Mutations in a minibinder designed against a Streptomyces cold shock domain protein

The target was a cold shock domain-containing protein from Streptomyces.

Target sequence: MQEPRAKGLIQYYNVDRGYGFVIPYGSKDPIYFECTAFADGLKIVSEGQQVSFRIVLNDWRHVAEDIQP

Starting minibinder: SNEERRAAYDFIKDIQELVKEAAEEEGSEESARKLYEALIKAPSEDSPEEIMEIAFKEIDKSSFSPRIKRRLKKKIRKHLKEALEEIARKLQ

Here is the predicted structure of the unmutated complex.
Amino acid sequence: MQEPRAKGLIQYYNVDRGYGFVIPYGSKDPIYFECTAFADGLKIVSEGQQVSFRIVLNDWRHVAEDIQP
Amino acid sequence: SNEERRAAYDFIKDIQELVKEAAEEEGSEESARKLYEALIKAPSEDSPEEIMEIAFKEIDKSSFSPRIKRRLKKKIRKHLKEALEEIARKLQ
Repeated sequence: MQEPRAKGLIQYYNVDRGYGFVIPYGSKDPIYFECTAFADGLKIVSEGQQVSFRIVLNDWRHVAEDIQP
Repeated sequence: SNEERRAAYDFIKDIQELVKEAAEEEGSEESARKLYEALIKAPSEDSPEEIMEIAFKEIDKSSFSPRIKRRLKKKIRKHLKEALEEIARKLQ
């Protein structure tokens, strides 16, 4: 069962620590991601960049997965 | 400031990891989730000090034991000091 895809912006990306937050359009709730969620086609990652992603709830927080341009 | 904004996101992440560890120790994932939900809205609007205040309020309301609450607050204060030092260093 796949979660639906959302679209939004990369709100924060800490390259050195390999994590960040995306923000879905129409939401004020940033969603956590690790850099391992970037799809192969996402080569250049900048804050403010438009992306699509799935939102998955793990045991304790929402996480963005499969982040694509 | 951009340096303060970035420090706020990093600080929230550090708090979340500390709370997750405490929840695993006491088996209280609900408390960790509630704290996550309270903090996720803060990063772009609040300073690290304000973020700590939000975290302390949620910890006080949680079902964590008093010992764990004190340990969490102590560790969070340590991370706040580190965040503020980083901001100061980058703004020289």

None of these binders was made or assayed; all structures and effects on binding are predictions.

The first step applied Tyr9Phe/Asp10Gln/Lys13Ala/Gln16Arg to the binder's first helix. On the target, Tyr9 had contacted Gln11, Tyr12 and Phe21, while Asp10 had hydrogen-bonded to Tyr12, Asn14 and Tyr19 and paired with Arg17. Lys13 had rested on the target's Tyr19 and Tyr32, and Gln16 had met its Trp60 and Arg61. Computed binding went down sharply, and the starting design remained the current lead. No reliable complex emerged, so disruption of the Asp10 network was only one possible cause.

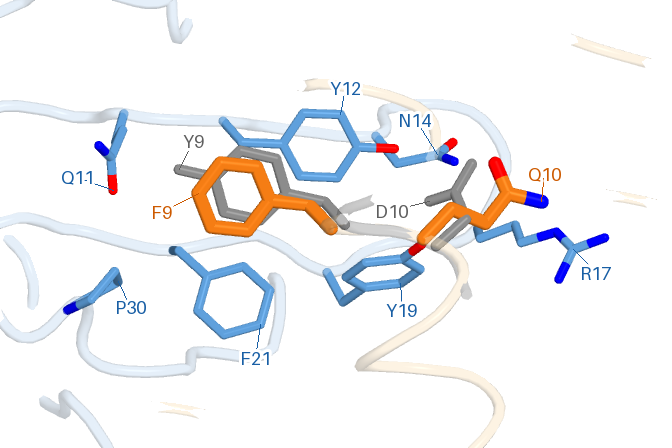
Tyr9Phe/Asp10Gln near target Gln11, Tyr12, Asn14 and Tyr19, with old side chains gray, new ones orange and target residues blue. Each close-up shows one of several predicted models, with close polar atoms joined by dashes; the text follows the consensus of the predictions, so the two can differ.

Next came Arg5Tyr/Lys13Trp. Arg5 had formed a salt bridge with target Glu47 and a hydrogen bond to the backbone of target Gln11; Lys13 had lain close to the like-charged target Arg17. Computed binding went down. Trp13 packed against the target's Arg17, Tyr19 and Tyr32, and Tyr5 kept the backbone bond, but the salt bridges from binder positions 5 and 10 disappeared. The added aromatic surface apparently did not make up for them.

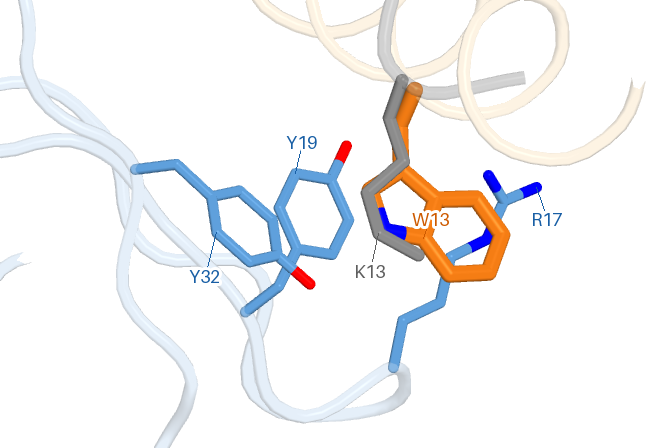
Lys13Trp beside target Arg17, Tyr19 and Tyr32.

Arg5Phe/Arg6Met replaced both arginines that paired with target Glu47. Arg6 had also packed on the target's Tyr12 and bonded to its Tyr13 backbone. The result was a drop in computed binding. Phe5 and Met6 lay against target Gln11 and Tyr12, respectively, but neither could supply a positive charge or a side-chain hydrogen bond, which probably mattered at this polar site.

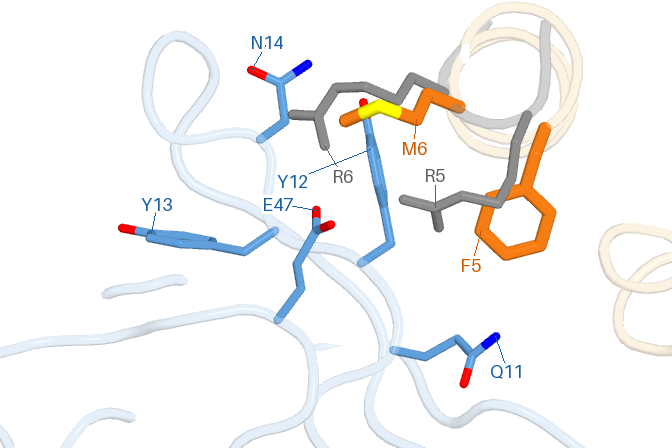
Arg5Phe/Arg6Met near target Gln11, Tyr12, Tyr13 and Glu47.

Arg5Ile/Tyr9Leu changed two residues that hydrogen-bonded to target Gln11, one to its backbone. Computed binding fell. Leu9 fitted against the target's Gln11, Tyr12, Phe21 and Pro30, whereas Ile5 only grazed Gln11, and binder Arg6 lost its backbone bond. The shortened reach and missing charge at position 5 offered a plausible explanation.

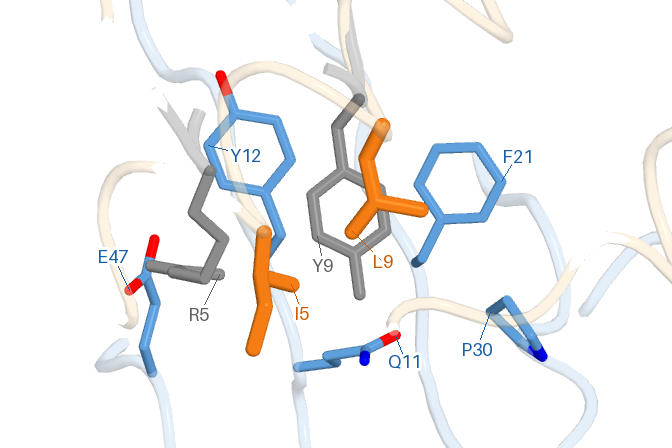
Arg5Ile/Tyr9Leu among target Gln11, Tyr12, Phe21, Pro30 and Glu47.

Tyr9Phe/Tyr36Trp removed two hydroxyl groups. Besides the Tyr9 bond to target Gln11, this affected Tyr36, on the second helix, which had packed on the target's Trp60 and Arg61 and bonded to its His62 backbone. Computed binding went up, and this design became the current lead. Phe9 packed on target Gln11, Tyr12 and Phe21, while Trp36 spanned target Phe21, Tyr32, Trp60 and Arg61. Broader coverage of the aromatic surface may have outweighed the two lost hydrogen bonds, although neither mutation was tested alone.

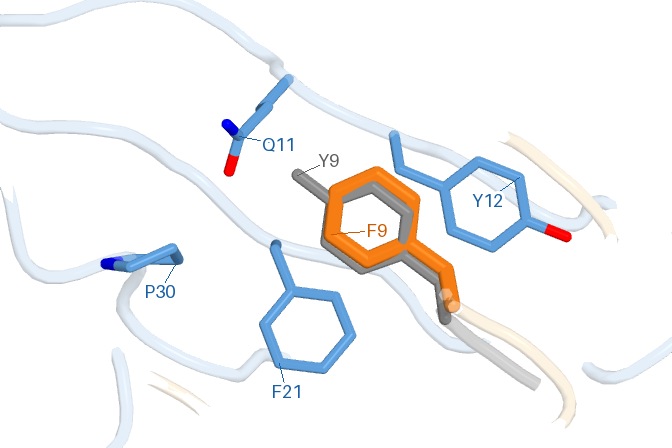
Tyr9Phe against target Gln11, Tyr12, Phe21 and Pro30.

On that background, Arg5Gln/Asp14Thr altered the residues paired with target Glu47 and Arg17, respectively. This lowered computed binding. Gln5 and Thr14 made only marginal contact with the target, suggesting that neutral polar groups were poor substitutes for the two salt bridges.

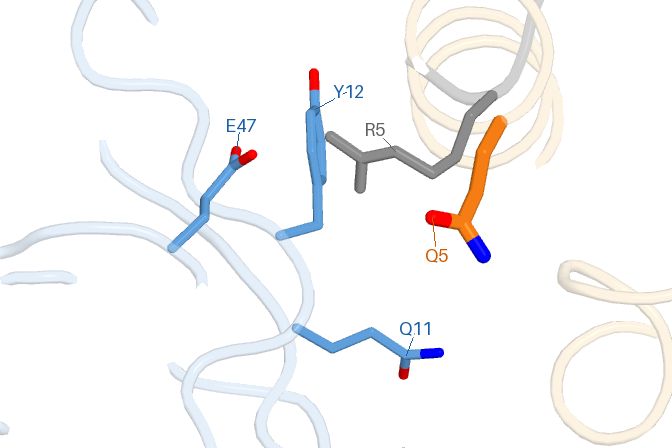
Arg5Gln near target Gln11, Tyr12 and Glu47.

Arg6Gln/Phe9Tyr changed two residues packed on target Tyr12, of which Arg6 also reached the target's Tyr13 backbone and Glu47. Computed binding declined. Tyr9 regained its hydrogen bond to target Gln11, but Gln6 retained only the packing. The restored hydroxyl seemingly could not offset the loss of the arginine's polar contacts.

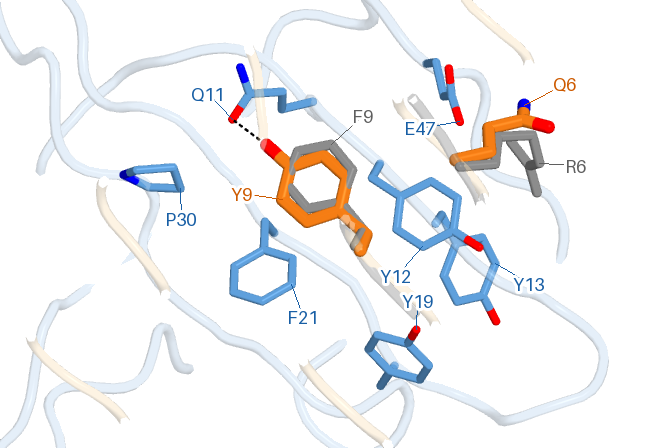
Arg6Gln/Phe9Tyr near target Gln11, Tyr12, Tyr13, Phe21 and Glu47.

In Phe9Met/Lys13Gln, the outgoing phenylalanine had covered target Gln11, Tyr12 and Phe21, and the lysine had lain on target Tyr19 and Tyr32, near the positive Arg61. The pair sent computed binding down. Gln13 preserved the packing and removed the like-charge contact, while Met9 no longer reached target Gln11. The flexible methionine may have filled this site less well than the ring.

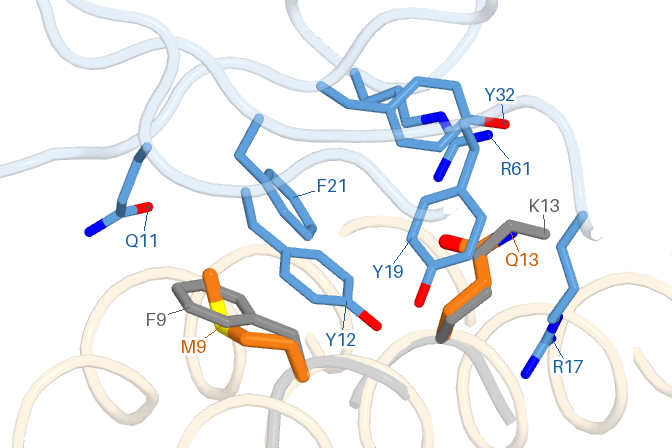
Phe9Met/Lys13Gln near target Gln11, Tyr12, Tyr19, Phe21 and Tyr32.

Asp14Glu/Ala32Ser made two conservative changes, where Asp14 paired with target Arg17 and Ala32 brushed target Trp60. Computed binding went down. Both contacts persisted, but binder Glu17 lost a salt bridge that it had made to target Arg17 in the current lead. The longer Glu14 might have competed for that arginine, though the contacts gave no firm explanation.

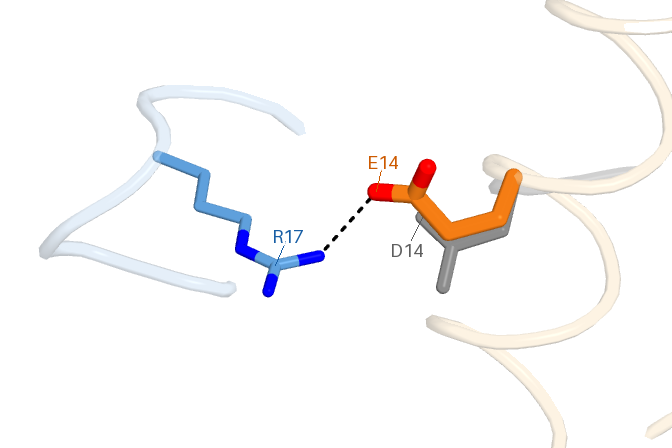
Asp14Glu beside target Arg17.

The next step was Arg6Thr/Phe9Leu/Lys13Arg/Lys20Asn. The old residues had met, in order, the target's Glu47 site, Tyr12–Phe21 patch, Tyr19–Tyr32 pair and Trp60. Computed binding dropped. Arg13 and Asn20 gained hydrogen bonds to target Tyr32 and Trp60, but Thr6 lacked both polar contacts of the arginine, and Arg13 sat near the positive target Arg17. These electrostatic costs probably exceeded the gains.

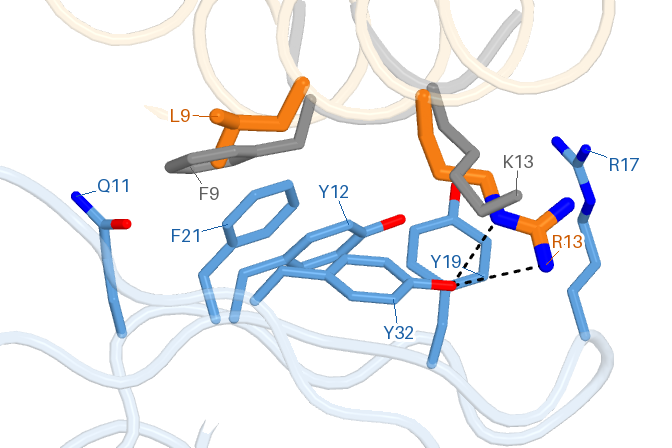
Phe9Leu/Lys13Arg near target Tyr12, Arg17, Tyr19, Phe21 and Tyr32.

Gln16Gly/Glu17Lys followed. Gln16 had packed on target Trp60 and hydrogen-bonded to target Arg61, and binder Glu17 had paired with target Arg17. Computed binding went up by a large margin, making this the current lead. Gly16 hardly met the target and Lys17 had no stable partner, but binder Ala32 now packed on target Trp60 and binder Lys20 paired with target Asp59. Removing the side chain at position 16 may have let this target loop settle closer, although the two mutations were not separated.

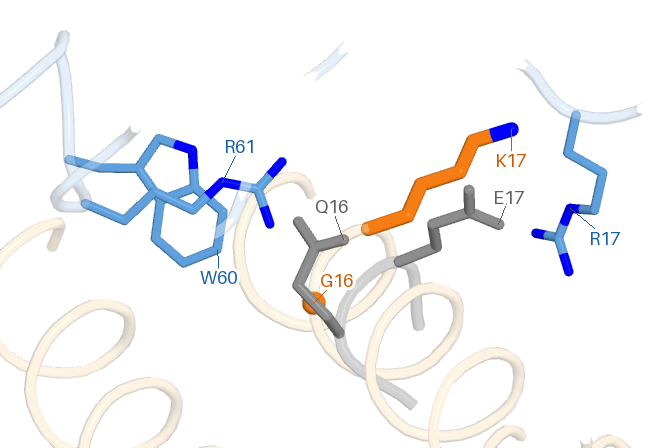
Gln16Gly/Glu17Lys near target Arg17, Trp60 and Arg61.

Phe9Leu/Lys13Gln revisited the ring lying on target Tyr12 and Phe21 and the lysine lying on target Tyr19 and Tyr32. Computed binding was essentially unchanged, and the current lead was kept. Leu9 held the same packing partners and Gln13 hydrogen-bonded to target Tyr32 and Arg61, while binder Arg5 and Arg6 lost polar contacts. Gains and losses may have cancelled.

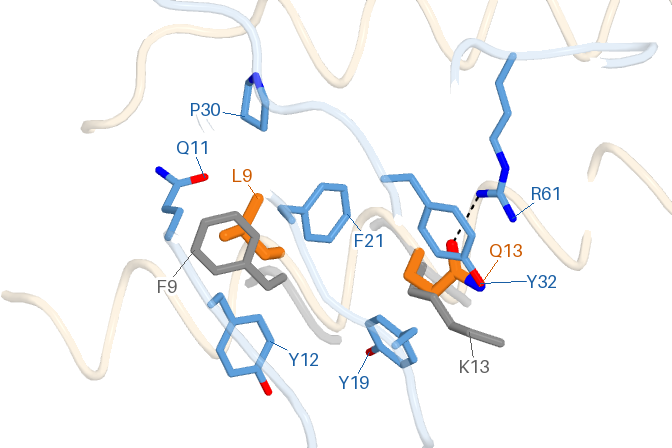
Phe9Leu/Lys13Gln near target Tyr12, Tyr19, Phe21, Tyr32 and Arg61.

Lys13His/Lys17Glu/Glu29Lys/Lys75Arg spanned three helices. Lys13 had been near target Arg17 and Glu29 had packed on target Trp60, while Lys17 and Lys75 had no lasting target contacts. Computed binding rose, and the design took over as the current lead. His13 packed on target Tyr19 and Tyr32 and hydrogen-bonded to the latter. The restored Glu17 paired with target Arg61, despite lying near target Glu34. Lys29 rested on target Asp59 and Trp60, and Arg75 stayed off the interface. Better charge matching was a likely reason, even though binder Lys20 lost its salt bridge. The return of Glu17 also hinted that Gly16 had driven the earlier gain.

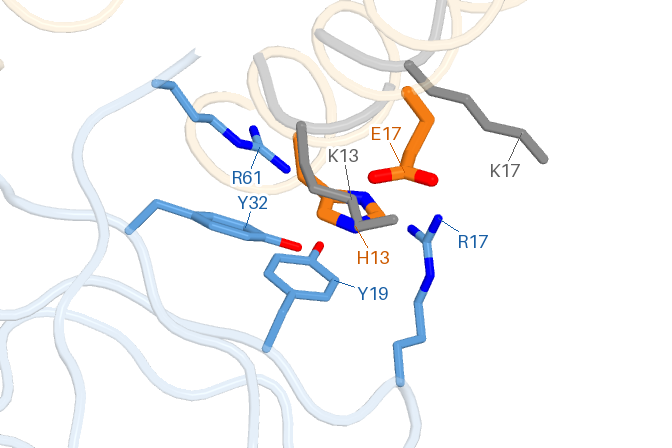
Lys13His/Lys17Glu near target Arg17, Tyr19, Tyr32 and Arg61.

Phe9Ala/Ile12Val/Lys29Pro/Glu37Ser shortened four side chains. Phe9 had covered the target's Tyr12–Phe21 patch and Lys29 its Asp59 and Trp60, whereas Ile12 and Glu37 had only skimmed its Phe21 and His62. Down went computed binding. Ala9 reached only target Tyr12, Pro29 made little contact, and binder His13 lost its hydrogen bond. Reduced packing was the probable cause.

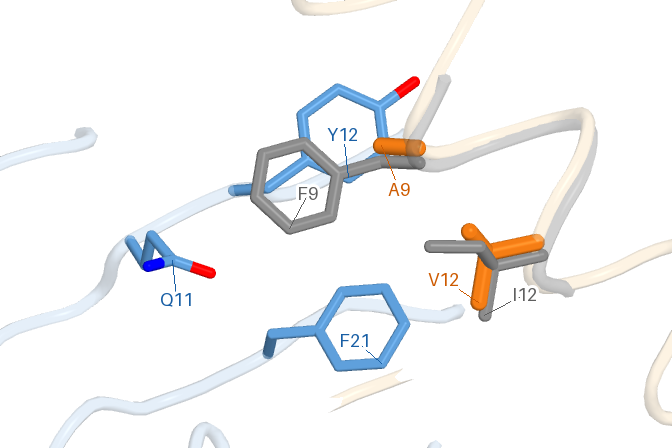
Phe9Ala/Ile12Val near target Gln11, Tyr12 and Phe21.

Arg5Tyr/Arg6Leu/Asp10Leu/Gly16Leu replaced both partners of target Glu47, the aspartate bonded to target Tyr12, Asn14 and Tyr19, and the glycine beside target Trp60. Computed binding fell steeply. The complex could not be modelled with confidence, but the loss of so many polar contacts, or crowding at position 16, could have been responsible.

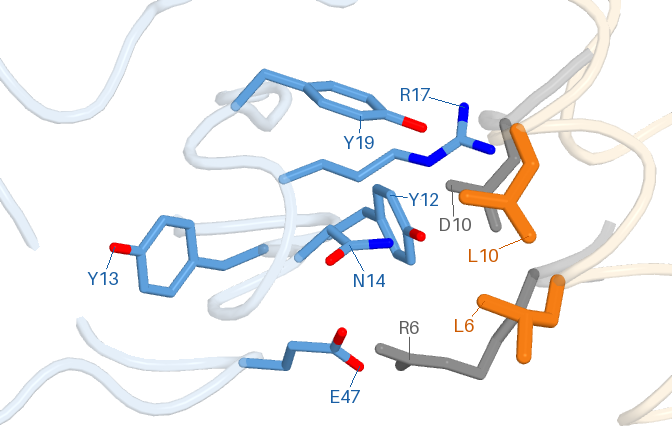
Arg6Leu/Asp10Leu near target Tyr12, Tyr13, Asn14, Tyr19 and Glu47.

Ser44Asn/His79Leu changed a loop residue and a fourth-helix residue, neither in regular contact with the target. Computed binding held about level, so the mutations were not retained. Asn44 just reached target Gln11 and Leu79 touched no target residue consistently, in keeping with peripheral positions.

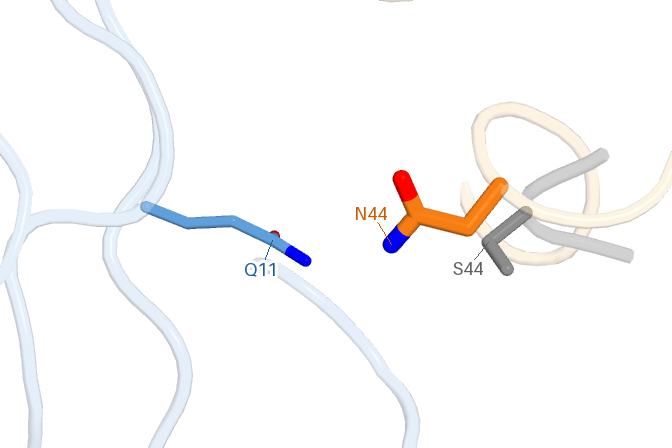
Ser44Asn near target Gln11.

Gly27Ala/Pro43Ile altered two loop residues that also lacked stable target contacts. Computed binding showed no clear change, and the current lead stood. Ile43 packed on target Pro30, and binder Val19 and Ile40 gained packing, but Arg5 lost its salt bridge to target Glu47, perhaps offsetting these additions.

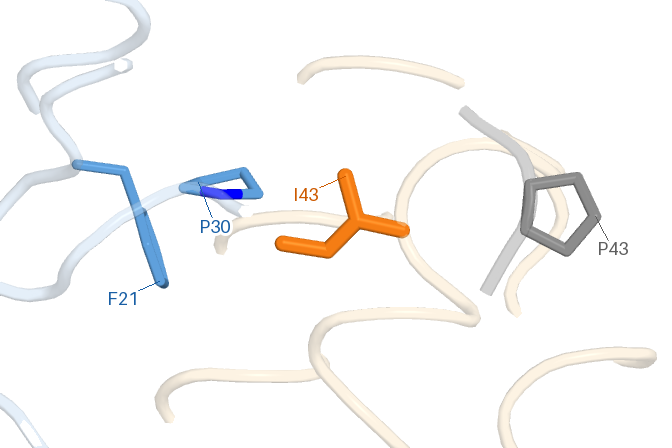
Pro43Ile near target Phe21 and Pro30, with the old binder overlaid on the new pose.

The best design overall was therefore the one produced by the Lys13His/Lys17Glu/Glu29Lys/Lys75Arg step. It differed from the start by Tyr9Phe/Lys13His/Gln16Gly/Glu29Lys/Tyr36Trp/Lys75Arg and had much higher computed binding, with a confidently predicted interface.

Final sequence: SNEERRAAFDFIHDIGELVKEAAEEEGSKESARKLWEALIKAPSEDSPEEIMEIAFKEIDKSSFSPRIKRRLKKRIRKHLKEALEEIARKLQ

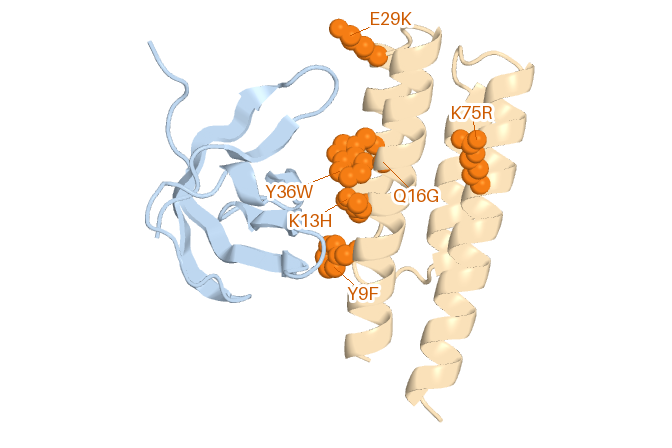
The final complex, with the target pale blue, the binder pale orange and side chains that differ from the start as orange spheres.

The predictions favored a binder that covered the target's exposed aromatic residues and matched the charges around them. That meant a sizeable hydrophobic side chain, Phe or possibly Leu, at binder position 9 over target Tyr12 and Phe21, and Trp36 across target Phe21, Tyr32, Trp60 and Arg61. His13 suited the target's Tyr19 and Tyr32, offering packing and a hydrogen bond with little positive charge. Around target Trp60, the preferred arrangement was Gly16, leaving room, with binder Lys20, Lys29, Ala32 and Arg33 packed against the ring. Because mutations came in groups, these individual assignments remained inferences.

The favored polar contacts joined binder Arg5 and Arg6 to target Glu47 and nearby backbone, and binder Asp10 to target Tyr12, Asn14 and Tyr19. Binder Asp14, Glu17 and Lys41 paired with target Arg17, Arg61 and Asp29, respectively. Every step that replaced Arg5, Arg6, Asp10 or Asp14 lowered computed binding, so the predictions argued against trading these for neutral or hydrophobic residues. They also discouraged shrinking position 9 to alanine and, more tentatively, placing bulk at position 16 or a positive charge at position 13.